The binder covers a surface of an anti-anti-sigma regulatory factor from Pseudonocardia, made up of one face of a helix, the strands beside it and nearby loops. Leucines and alanines give this surface a nonpolar middle, with arginines toward one end and a glutamate along the side. The starting design, a 69-residue minibinder, lays two helices across it.

The target sequence, which may be one domain of the protein: MSGIAVKASSDRPVTSAFDPDGSTHPRLWFIYVAGRLDAGLAVRVLRLLDAQLELIQAGLADKTHVVIDLAATTTIDAGGVATLRHAPFEAARLGVTVWLSGVTGRTDRLPTRSRSMLDRIRMFPDEEAAVLAYTTGTTTADVAGRRAGRGVAT

The starting binder: PSEEFRRIVDDFREKMRLLGEFAGRVVEQYKDKPGDKDAVHEFVLIMELVPDANPQIKKNFIRQVEELL

Backbone model:
């Protein structure tokens, strides 16, 4: 079992992971969520996000994207959505982008007001799709940033 | 040259200081909650974010905390 990313479960409803060798998505961070996403569990997700944002602000971490993966959740309620909607706002203060994955069909029973709270967050069917979007978008942004901000010697 | 080296050393020292302050705040936040399994798991999860100059020390610390669960 060693060497495999720890997945969220009922015993550990929040876990996280980075690219283990940093070669394909070095600044992409995943938060995995399982069970009932209510306000309490969403607060735990935000506390983990805040800890990473503190490290980023201090120059001790360099993540630019976080994906909150909800594929292992059994339910998503209005309190969970109302709390989780703060994540992209908090992360944006440091230029960090928040995405969702695994959310399809899990918010359909919620009122339109609750569902609309997530409308500004980019969503992916799974974590693999988010990794692809990150690598495609980050490669382009890195090249543009280097040309705009500094030269590249080669 | 000696100024460039001095800047590198000063930057390293500042990062080490900031890391210690972060770890200290996390310890203070969770030190009084050893019987709360959710709090202990959260503490471990947050400490796993900390960049580690000595992975073995960090790994042993995390293992010791998990054995309390």
């Amino acid at each position: 079992m060693s060497g495999i990313a720890v997945k969220a479960s009922s015993d550990r409803p929040v876990t996280s992971a980075f690219d283990p060798d940093g070669s394909t998505h070095p600044r992409l961070w995943f938060i995995y969520v399982a069970g009932r996403l209510d306000a309490g569990l969403a607060v735990r997700v935000l506390r983990l996000l805040d800890a990473q944002l503190e490290l980023i602000q201090a120059g001790l971490a360099d993540k630019t994207h976080v994906v909150i993966d909800l594929a292992a959740t059994t339910t998503i309620d209005a309190g969970g959505v109302a709390t989780l909607r703060h994540a992209p706002f908090e992360a944006a203060r440091l230029g960090v982008t928040v995405w969702l994955s695994g959310v399809t069909g899990r918010t359909d029973r919620l009122p339109t007001r609750s569902r609309s709270m997530l409308d500004r967050i980019r969503m992916f069917p799974d974590e693999e799709a988010a990794v692809l979007a990150y690598t495609t978008g980050t490669t382009t942004a890195d090249v543009a940033g280097r040309r705009a901000g500094r030269g590249v010697a080669t | 040259p000696s100024e460039e080296f001095r800047r590198i050393v000063d930057d390293f020292r500042e990062k080490m200081r900031l890391l210690g302050e972060f770890a200290g705040r996390v310890v203070e936040q969770y030190k009084d909650k050893p019987g709360d399994k959710d709090a202990v798991h959260e503490f471990v999860l947050i400490m796993e974010l900390v960049p580690d100059a000595n992975p073995q020390i960090k790994k042993n610390f995390i293992r010791q905390v998990e054995e309390l669960l």

All structures here are models, and every effect on binding is a computational judgment drawn from how a structure predictor rates the interface, not a measurement. Each design is made from, and compared with, the best one so far, called the parent.

## Design 1: Leu18→Val + Asp38→Lys

Binder Leu18, in the first helix, rests against target Ala58. Asp38, in the second helix, lies along target Arg44 and forms a salt bridge with it.

The pair of swaps underperforms in silico, and the model cannot place the variant reliably. Lysine puts a positive charge where the arginine had a negative partner, while valine has less reach than leucine and is less suited to a helix. Either could be responsible. The starting design remains the parent.

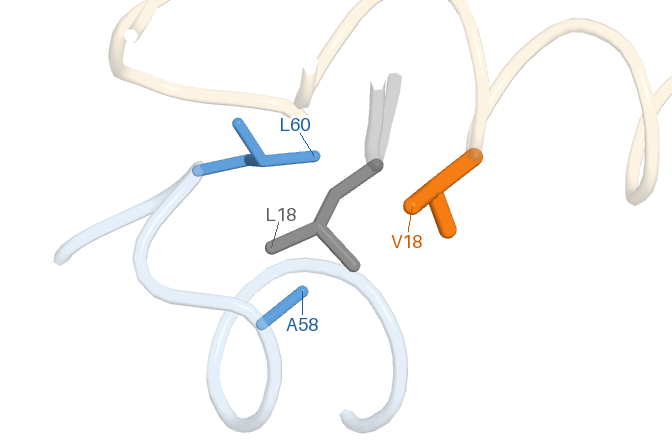
Leu18→Val overlaid on the parent's pose near target Ala58 and Leu60, with the old side chain gray, the new one orange and target residues blue. In every panel, a dashed line is a polar contact in that particular model; some don't hold up in repeat predictions, and the text doesn't count them.

## Design 2: Leu45→Arg

Leu45, in the binder's second helix, nestles against Val14 and Thr15 on a target strand and Leu48 on the target helix.

Predicted binding is sharply reduced, and no dependable binding mode emerges. The likely reason is that a long, charged side chain is costly to bury in this largely nonpolar spot. The swap is dropped.

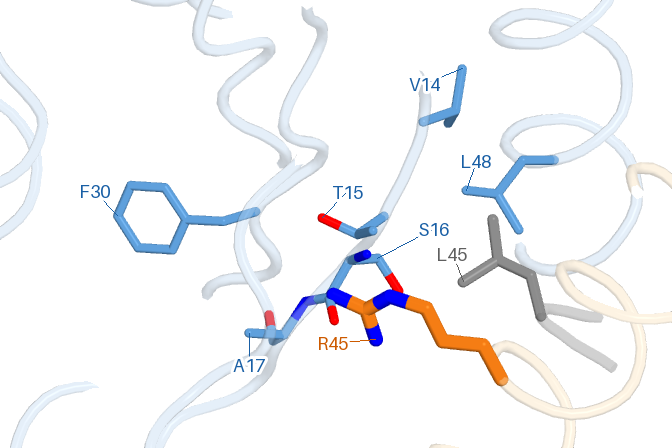
Leu45→Arg superimposed on the parent's pose, with target residues including Val14, Thr15 and Leu48.

## Design 3: Leu19→Met + Glu42→Ala

Leu19, in the binder's first helix, touches Leu60 in a target loop. Glu42, in the second, leans on target Arg47 and pairs with its charge.

The predicted effect is strongly negative, and the binder's position becomes uncertain. Methionine is a fairly conservative replacement, whereas alanine removes both the charge and the reach of glutamate. That makes position 42 the likelier cause, although this design cannot separate the two. Neither swap is kept.

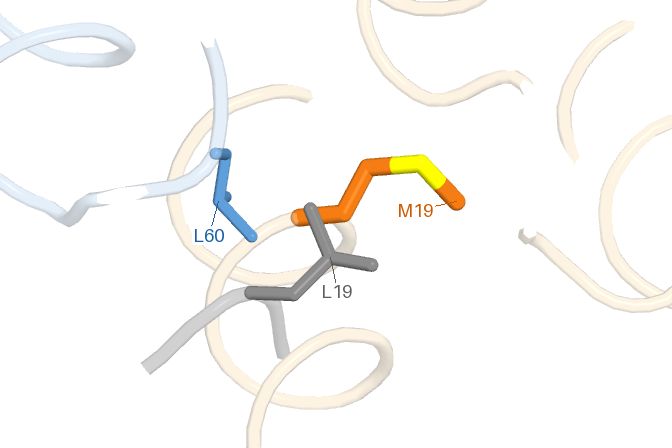
Leu19→Met beside target Leu60.

## Design 4: Glu42→Leu

Here binder Glu42, the salt-bridge partner of target Arg47, changes alone.

The swap is predicted to diminish binding, and the model settles on no clear arrangement. Leucine could in principle lie against the arginine's aliphatic stem, but it offers nothing to the charged tip. This suggests that bulk alone is not enough at position 42, and the parent keeps its glutamate.

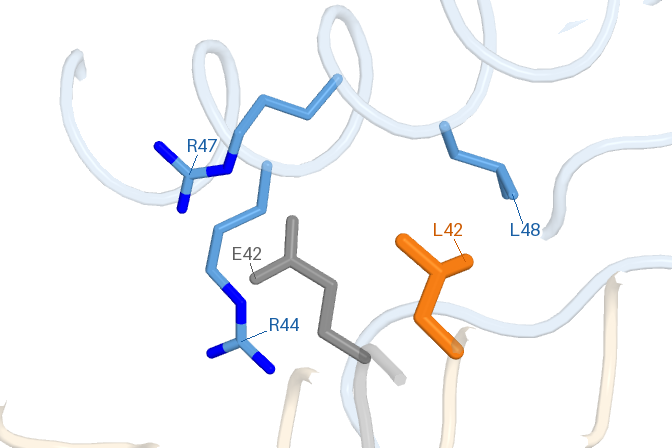
Glu42→Leu overlaid on the parent's pose near target Arg44, Arg47 and Leu48.

## Design 5: His41→Phe

His41, in the binder's second helix, lies against Arg12 in a target loop.

Predicted binding is essentially unchanged. Phenylalanine rests on the same arginine, so one flat ring seems to stand in for another, and the histidine's polar atoms apparently add little. The parent stays as it is.

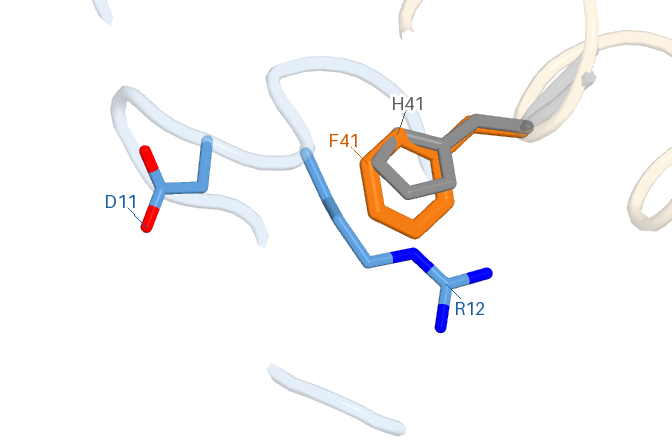
His41→Phe next to target Asp11 and Arg12.

## Design 6: His41→Gln

The same binder histidine, whose contact is with target Arg12, now gives way to a flexible amide.

This design outperforms the parent in silico by a wide margin. Gln41 retains the contact with target Arg12 and adds hydrogen bonds to the target's Asp11 backbone and to Arg44. The binder also shifts on the surface, bringing its Leu18 and Ile57 against target Leu60 and its Asp52 against target Phe18.

An amide can donate and accept hydrogen bonds at once, which probably lets it link the target's loop and helix in a way neither ring does. The altered seating may supply part of the gain. This design becomes the parent.

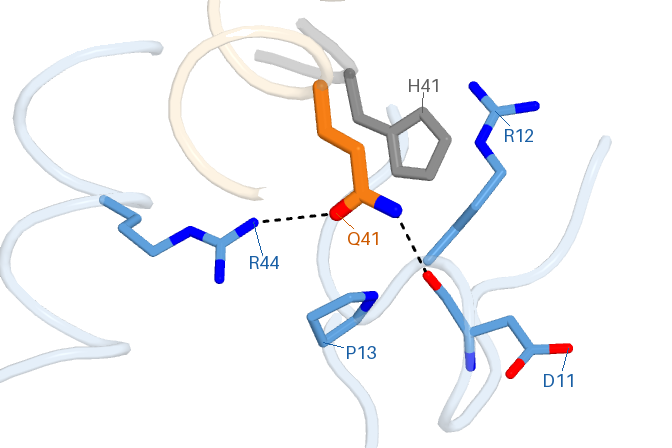
His41→Gln among target Asp11, Arg12, Pro13 and Arg44.

## Design 7: Glu42→Leu

This swap returns in the Gln41 background, where binder Glu42 forms salt bridges with both Arg44 and Arg47 of the target.

The predicted effect is negative and large, leaving the complex without a trustworthy model. The drop is steeper than in design 4, perhaps because the glutamate now serves both arginines. Glu42 stays.

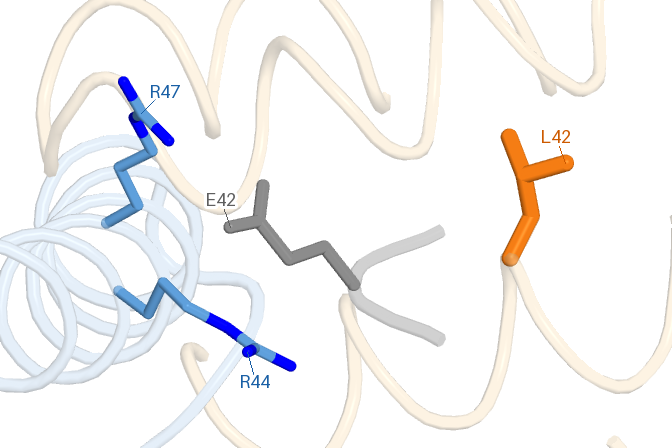
Glu42→Leu superimposed on the parent's pose beside target Arg44 and Arg47.

## Design 8: Glu48→Ser + Leu49→Tyr

Both positions are in the binder's second helix. Glu48 has no consistent partner, while Leu49 sits in a pocket lined by target Trp29, Leu48, Ala51, Gln52 and Leu55.

Together the swaps are predicted to diminish binding greatly, and the model is unsure where the binder goes. A rigid ring with a polar tip may not fit a pocket that holds leucine. Serine could also weaken the helix, so tyrosine cannot be assigned the whole loss. Both swaps are discarded.

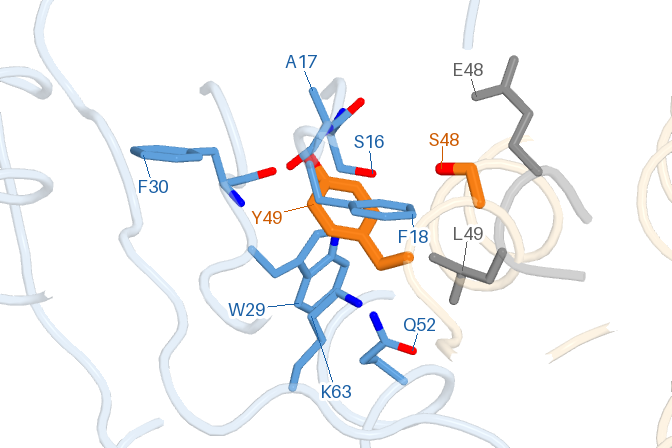
Leu49→Tyr + Glu48→Ser overlaid on the parent's pose, with target residues including Phe18, Trp29 and Gln52.

## Design 9: Leu49→Trp

Binder Leu49 now changes by itself, in its pocket between target Trp29 and the target helix.

The design badly underperforms in silico. Trp49 touches target Phe18, Gln52 and Leu55, but lacks the leucine's contacts with target Trp29, Leu48 and Ala51. The ring seems too large to seat in the same pocket, which is consistent with the tyrosine design. Leucine is retained.

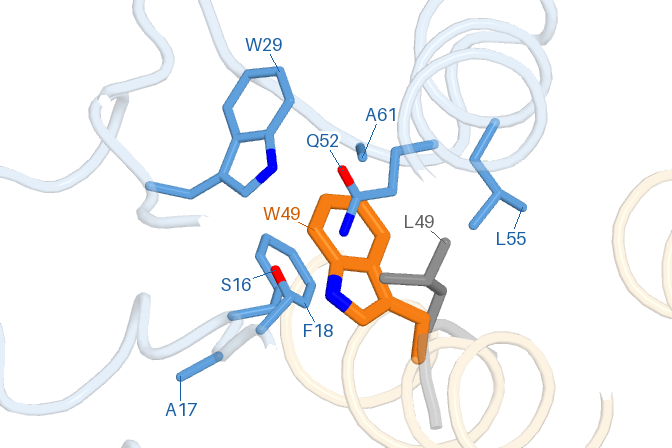
Leu49→Trp with surrounding target residues, including Phe18, Trp29, Gln52 and Leu55.

## Design 10: Arg25→Gln

Arg25, in the binder's first helix, makes a salt bridge with Glu54 on the target helix.

Predicted binding is heavily reduced, with no convincing placement of the binder. Glutamine is polar but shorter and uncharged, so the result suggests that this ion pair helps hold the first helix in register. The parent keeps Arg25.

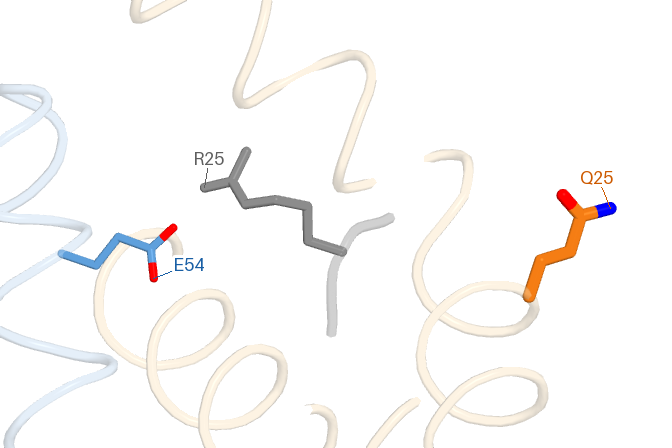
Arg25→Gln superimposed on the parent's pose opposite target Glu54.

## Design 11: Glu48→Gln + Pro55→Asn

Neither Glu48 nor Pro55, both in the binder's second helix, makes lasting contact with the target.

The combination is predicted to boost binding substantially. Gln48 only grazes target Arg12, and Asn55 has no regular partner, so the contacts do not explain the gain. Proline lacks the backbone NH used in helical hydrogen bonding, and replacing it may steady the helix, but this design does not isolate that effect. Both swaps pass into the new parent.

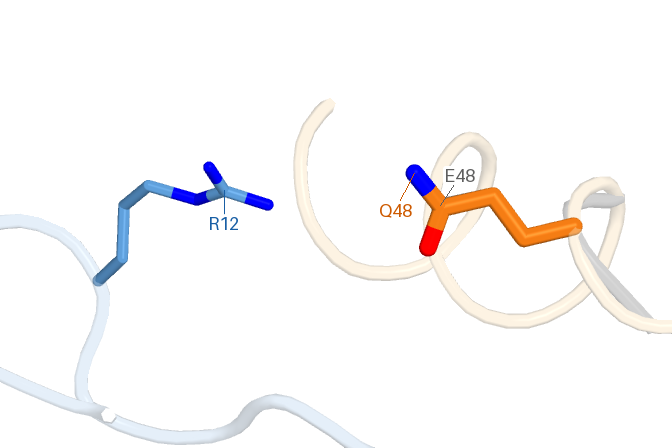
Glu48→Gln near target Arg12.

## Design 12: Ile46→Ser

Ile46, in the binder's second helix, presses on Leu48 and Ala51 of the target helix.

The predicted effect is negative. Ser46 just brushes target Ala51 and no longer reaches target Leu48. Elsewhere, binder Glu42 gains a salt bridge with target Arg44 but stops lying against Arg47, and binder Gln56 meets target Asp62. A small polar side chain probably leaves the nonpolar patch poorly covered, and the other changes do not compensate. The swap is not kept.

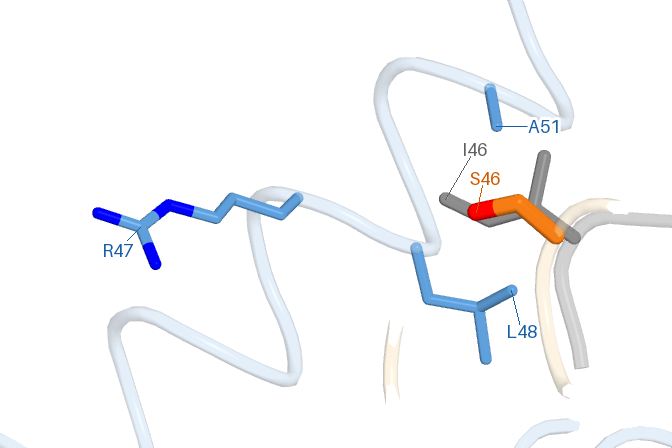
Ile46→Ser facing target Arg47, Leu48 and Ala51.

## Design 13: Pro1→Met + Gln48→Glu + Asn60→Asp

Binder Pro1, at the chain's start, and Asn60, in the second helix, have no steady partners on the target. Gln48 makes only glancing contact with target Arg12.

These swaps leave predicted binding about the same. Met1 and Asp60 do not engage the target, Glu48 skims the arginine as glutamine did, and binder Gln56 comes against target Asp62. Because restoring Glu48 has no evident cost here, the gain in design 11 more likely comes from position 55, though the accompanying swaps blur the test. The parent is unchanged.

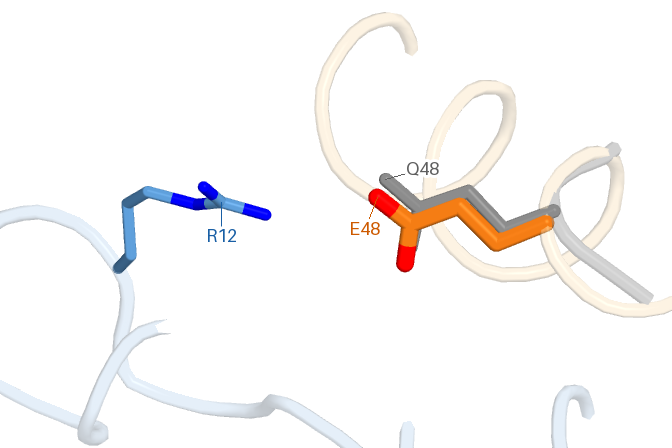
Gln48→Glu near target Arg12.

## Design 14: Asn55→Gly

Asn55, in the binder's second helix, makes no regular contact with the target.

In silico, this design is roughly level with the parent. Gly55 has no partner either, while binder Gln56 again touches target Asp62. The asparagine side chain thus appears dispensable. Since even glycine, a poor helix former, does as well, what matters may simply be the absence of proline. The parent keeps Asn55.

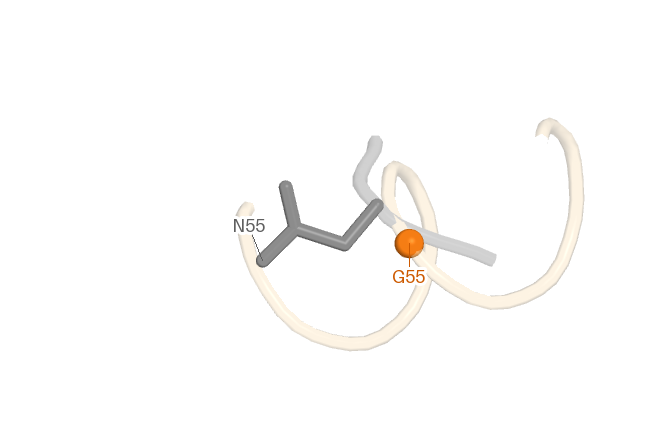
Asn55→Gly, with no target residue close enough to be drawn.

## Design 15: Pro51→Ala + Asp52→His + Asn60→Asp

All three positions lie in the binder's second helix. Asp52 rests against Phe18 in a target loop, while Pro51 and Asn60 have no persistent target contacts.

Predicted binding is improved. His52 stays against target Phe18 and adds a hydrogen bond to target Lys63, whereas Ala51 and Asp60 make no steady contact. Binder Gln41 picks up contact with target Arg12, and binder Leu49 loses touch with target Leu55.

A histidine ring plausibly suits an aromatic neighbor better than a carboxylate does, and alanine in place of proline should favor the helix. No design separates these contributions. All three swaps are carried forward.

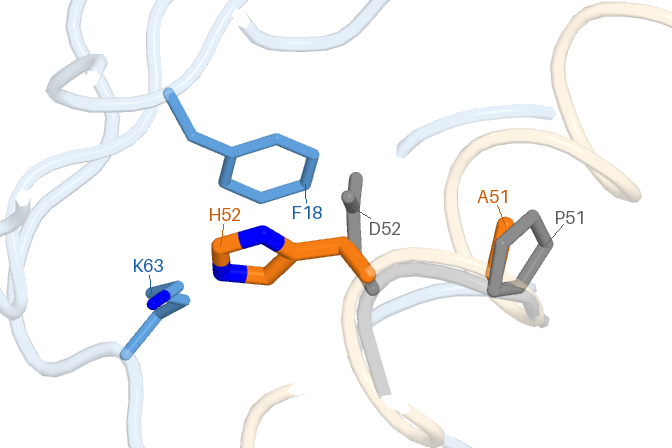
Asp52→His + Pro51→Ala, with target Phe18 and Lys63.

## Design 16: Lys15→Gln

Lys15, in the binder's first helix, lies across target Leu60.

The predicted effect is close to neutral. Gln15 preserves that contact and adds a hydrogen bond to the backbone of target Gly59. Either side chain's stem can apparently cover the leucine, and the new bond may do little better than hydrogen bonding to water. Lys15 stays in the parent.

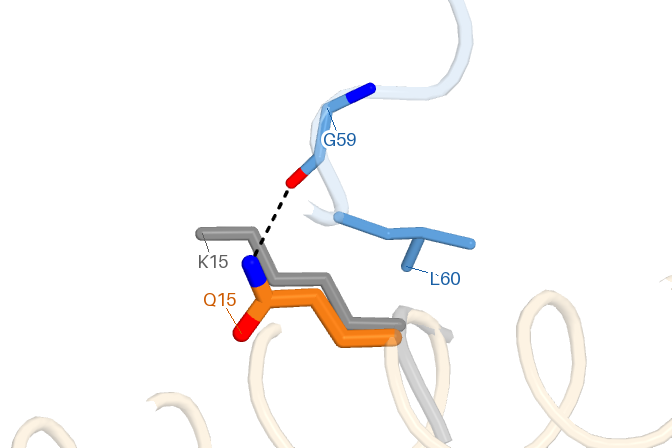
Lys15→Gln beside target Gly59 and Leu60.

## Design 17: Glu42→Gln

Binder Glu42 pairs with target Arg44 and Arg47. Glutamine has nearly the same shape without the charge.

This design underperforms the parent in silico. The salt bridges give way to a hydrogen bond with the backbone of target Arg44. Binder Leu49 regains target Leu55, but binder Gln41 loses its hold on target Arg12, and binder Leu45 parts from target Leu48. Alongside the alanine and leucine designs, this points to negative charge as the key property of position 42. The swap is dropped.

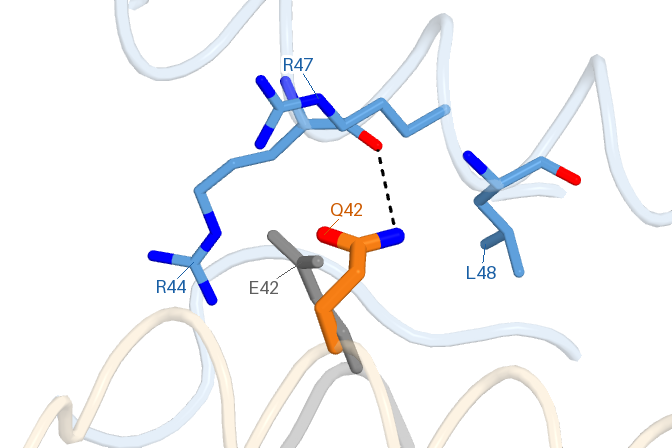
Glu42→Gln near target Arg44, Arg47 and Leu48.

## The best design

Design 15 is the best overall, carrying His41→Gln + Glu48→Gln + Pro51→Ala + Asp52→His + Pro55→Asn + Asn60→Asp. It far outperforms the starting design in silico, and its interface is modelled with confidence.

Its sequence: PSEEFRRIVDDFREKMRLLGEFAGRVVEQYKDKPGDKDAVQEFVLIMQLVAHANNQIKKDFIRQVEELL

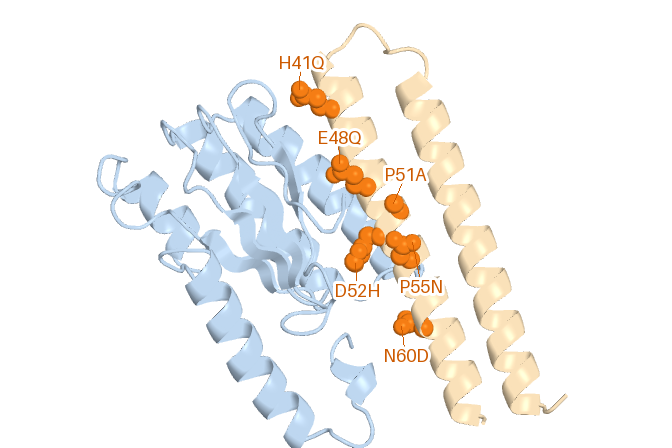
The whole final complex, with the target pale blue, the binder pale orange and side chains that differ from the start as orange spheres.

## What this target wants

The predictions favor a nonpolar center built from medium-sized aliphatic side chains: binder Leu45 against the target's strand and Leu48, Ile46 against target Ala51, and Leu49 in the pocket by target Trp29. Binder Phe22 covers more of the target helix, though it is never varied. Binder Lys15, Leu18, Leu19 and Ile57 gather around target Leu60, and glutamine also serves at position 15.

Around that center, the predictions favor complementary charges: binder Glu42 facing target Arg44 and Arg47, and binder Arg25 facing target Glu54. Binder Asp38 also pairs with target Arg44, but is changed only alongside another swap. Glutamine at binder position 41, linking the target's Asp11 backbone to Arg44, gives the clearest predicted gain from a single swap. Histidine at 52 and the removal of prolines at 51 and 55 belong to favored combinations, with their individual shares uncertain.

On the binder, the predictions argue against arginine at 45, a small polar residue at 46, a bulky aromatic at 49, and loss of the charge at 25 or 42.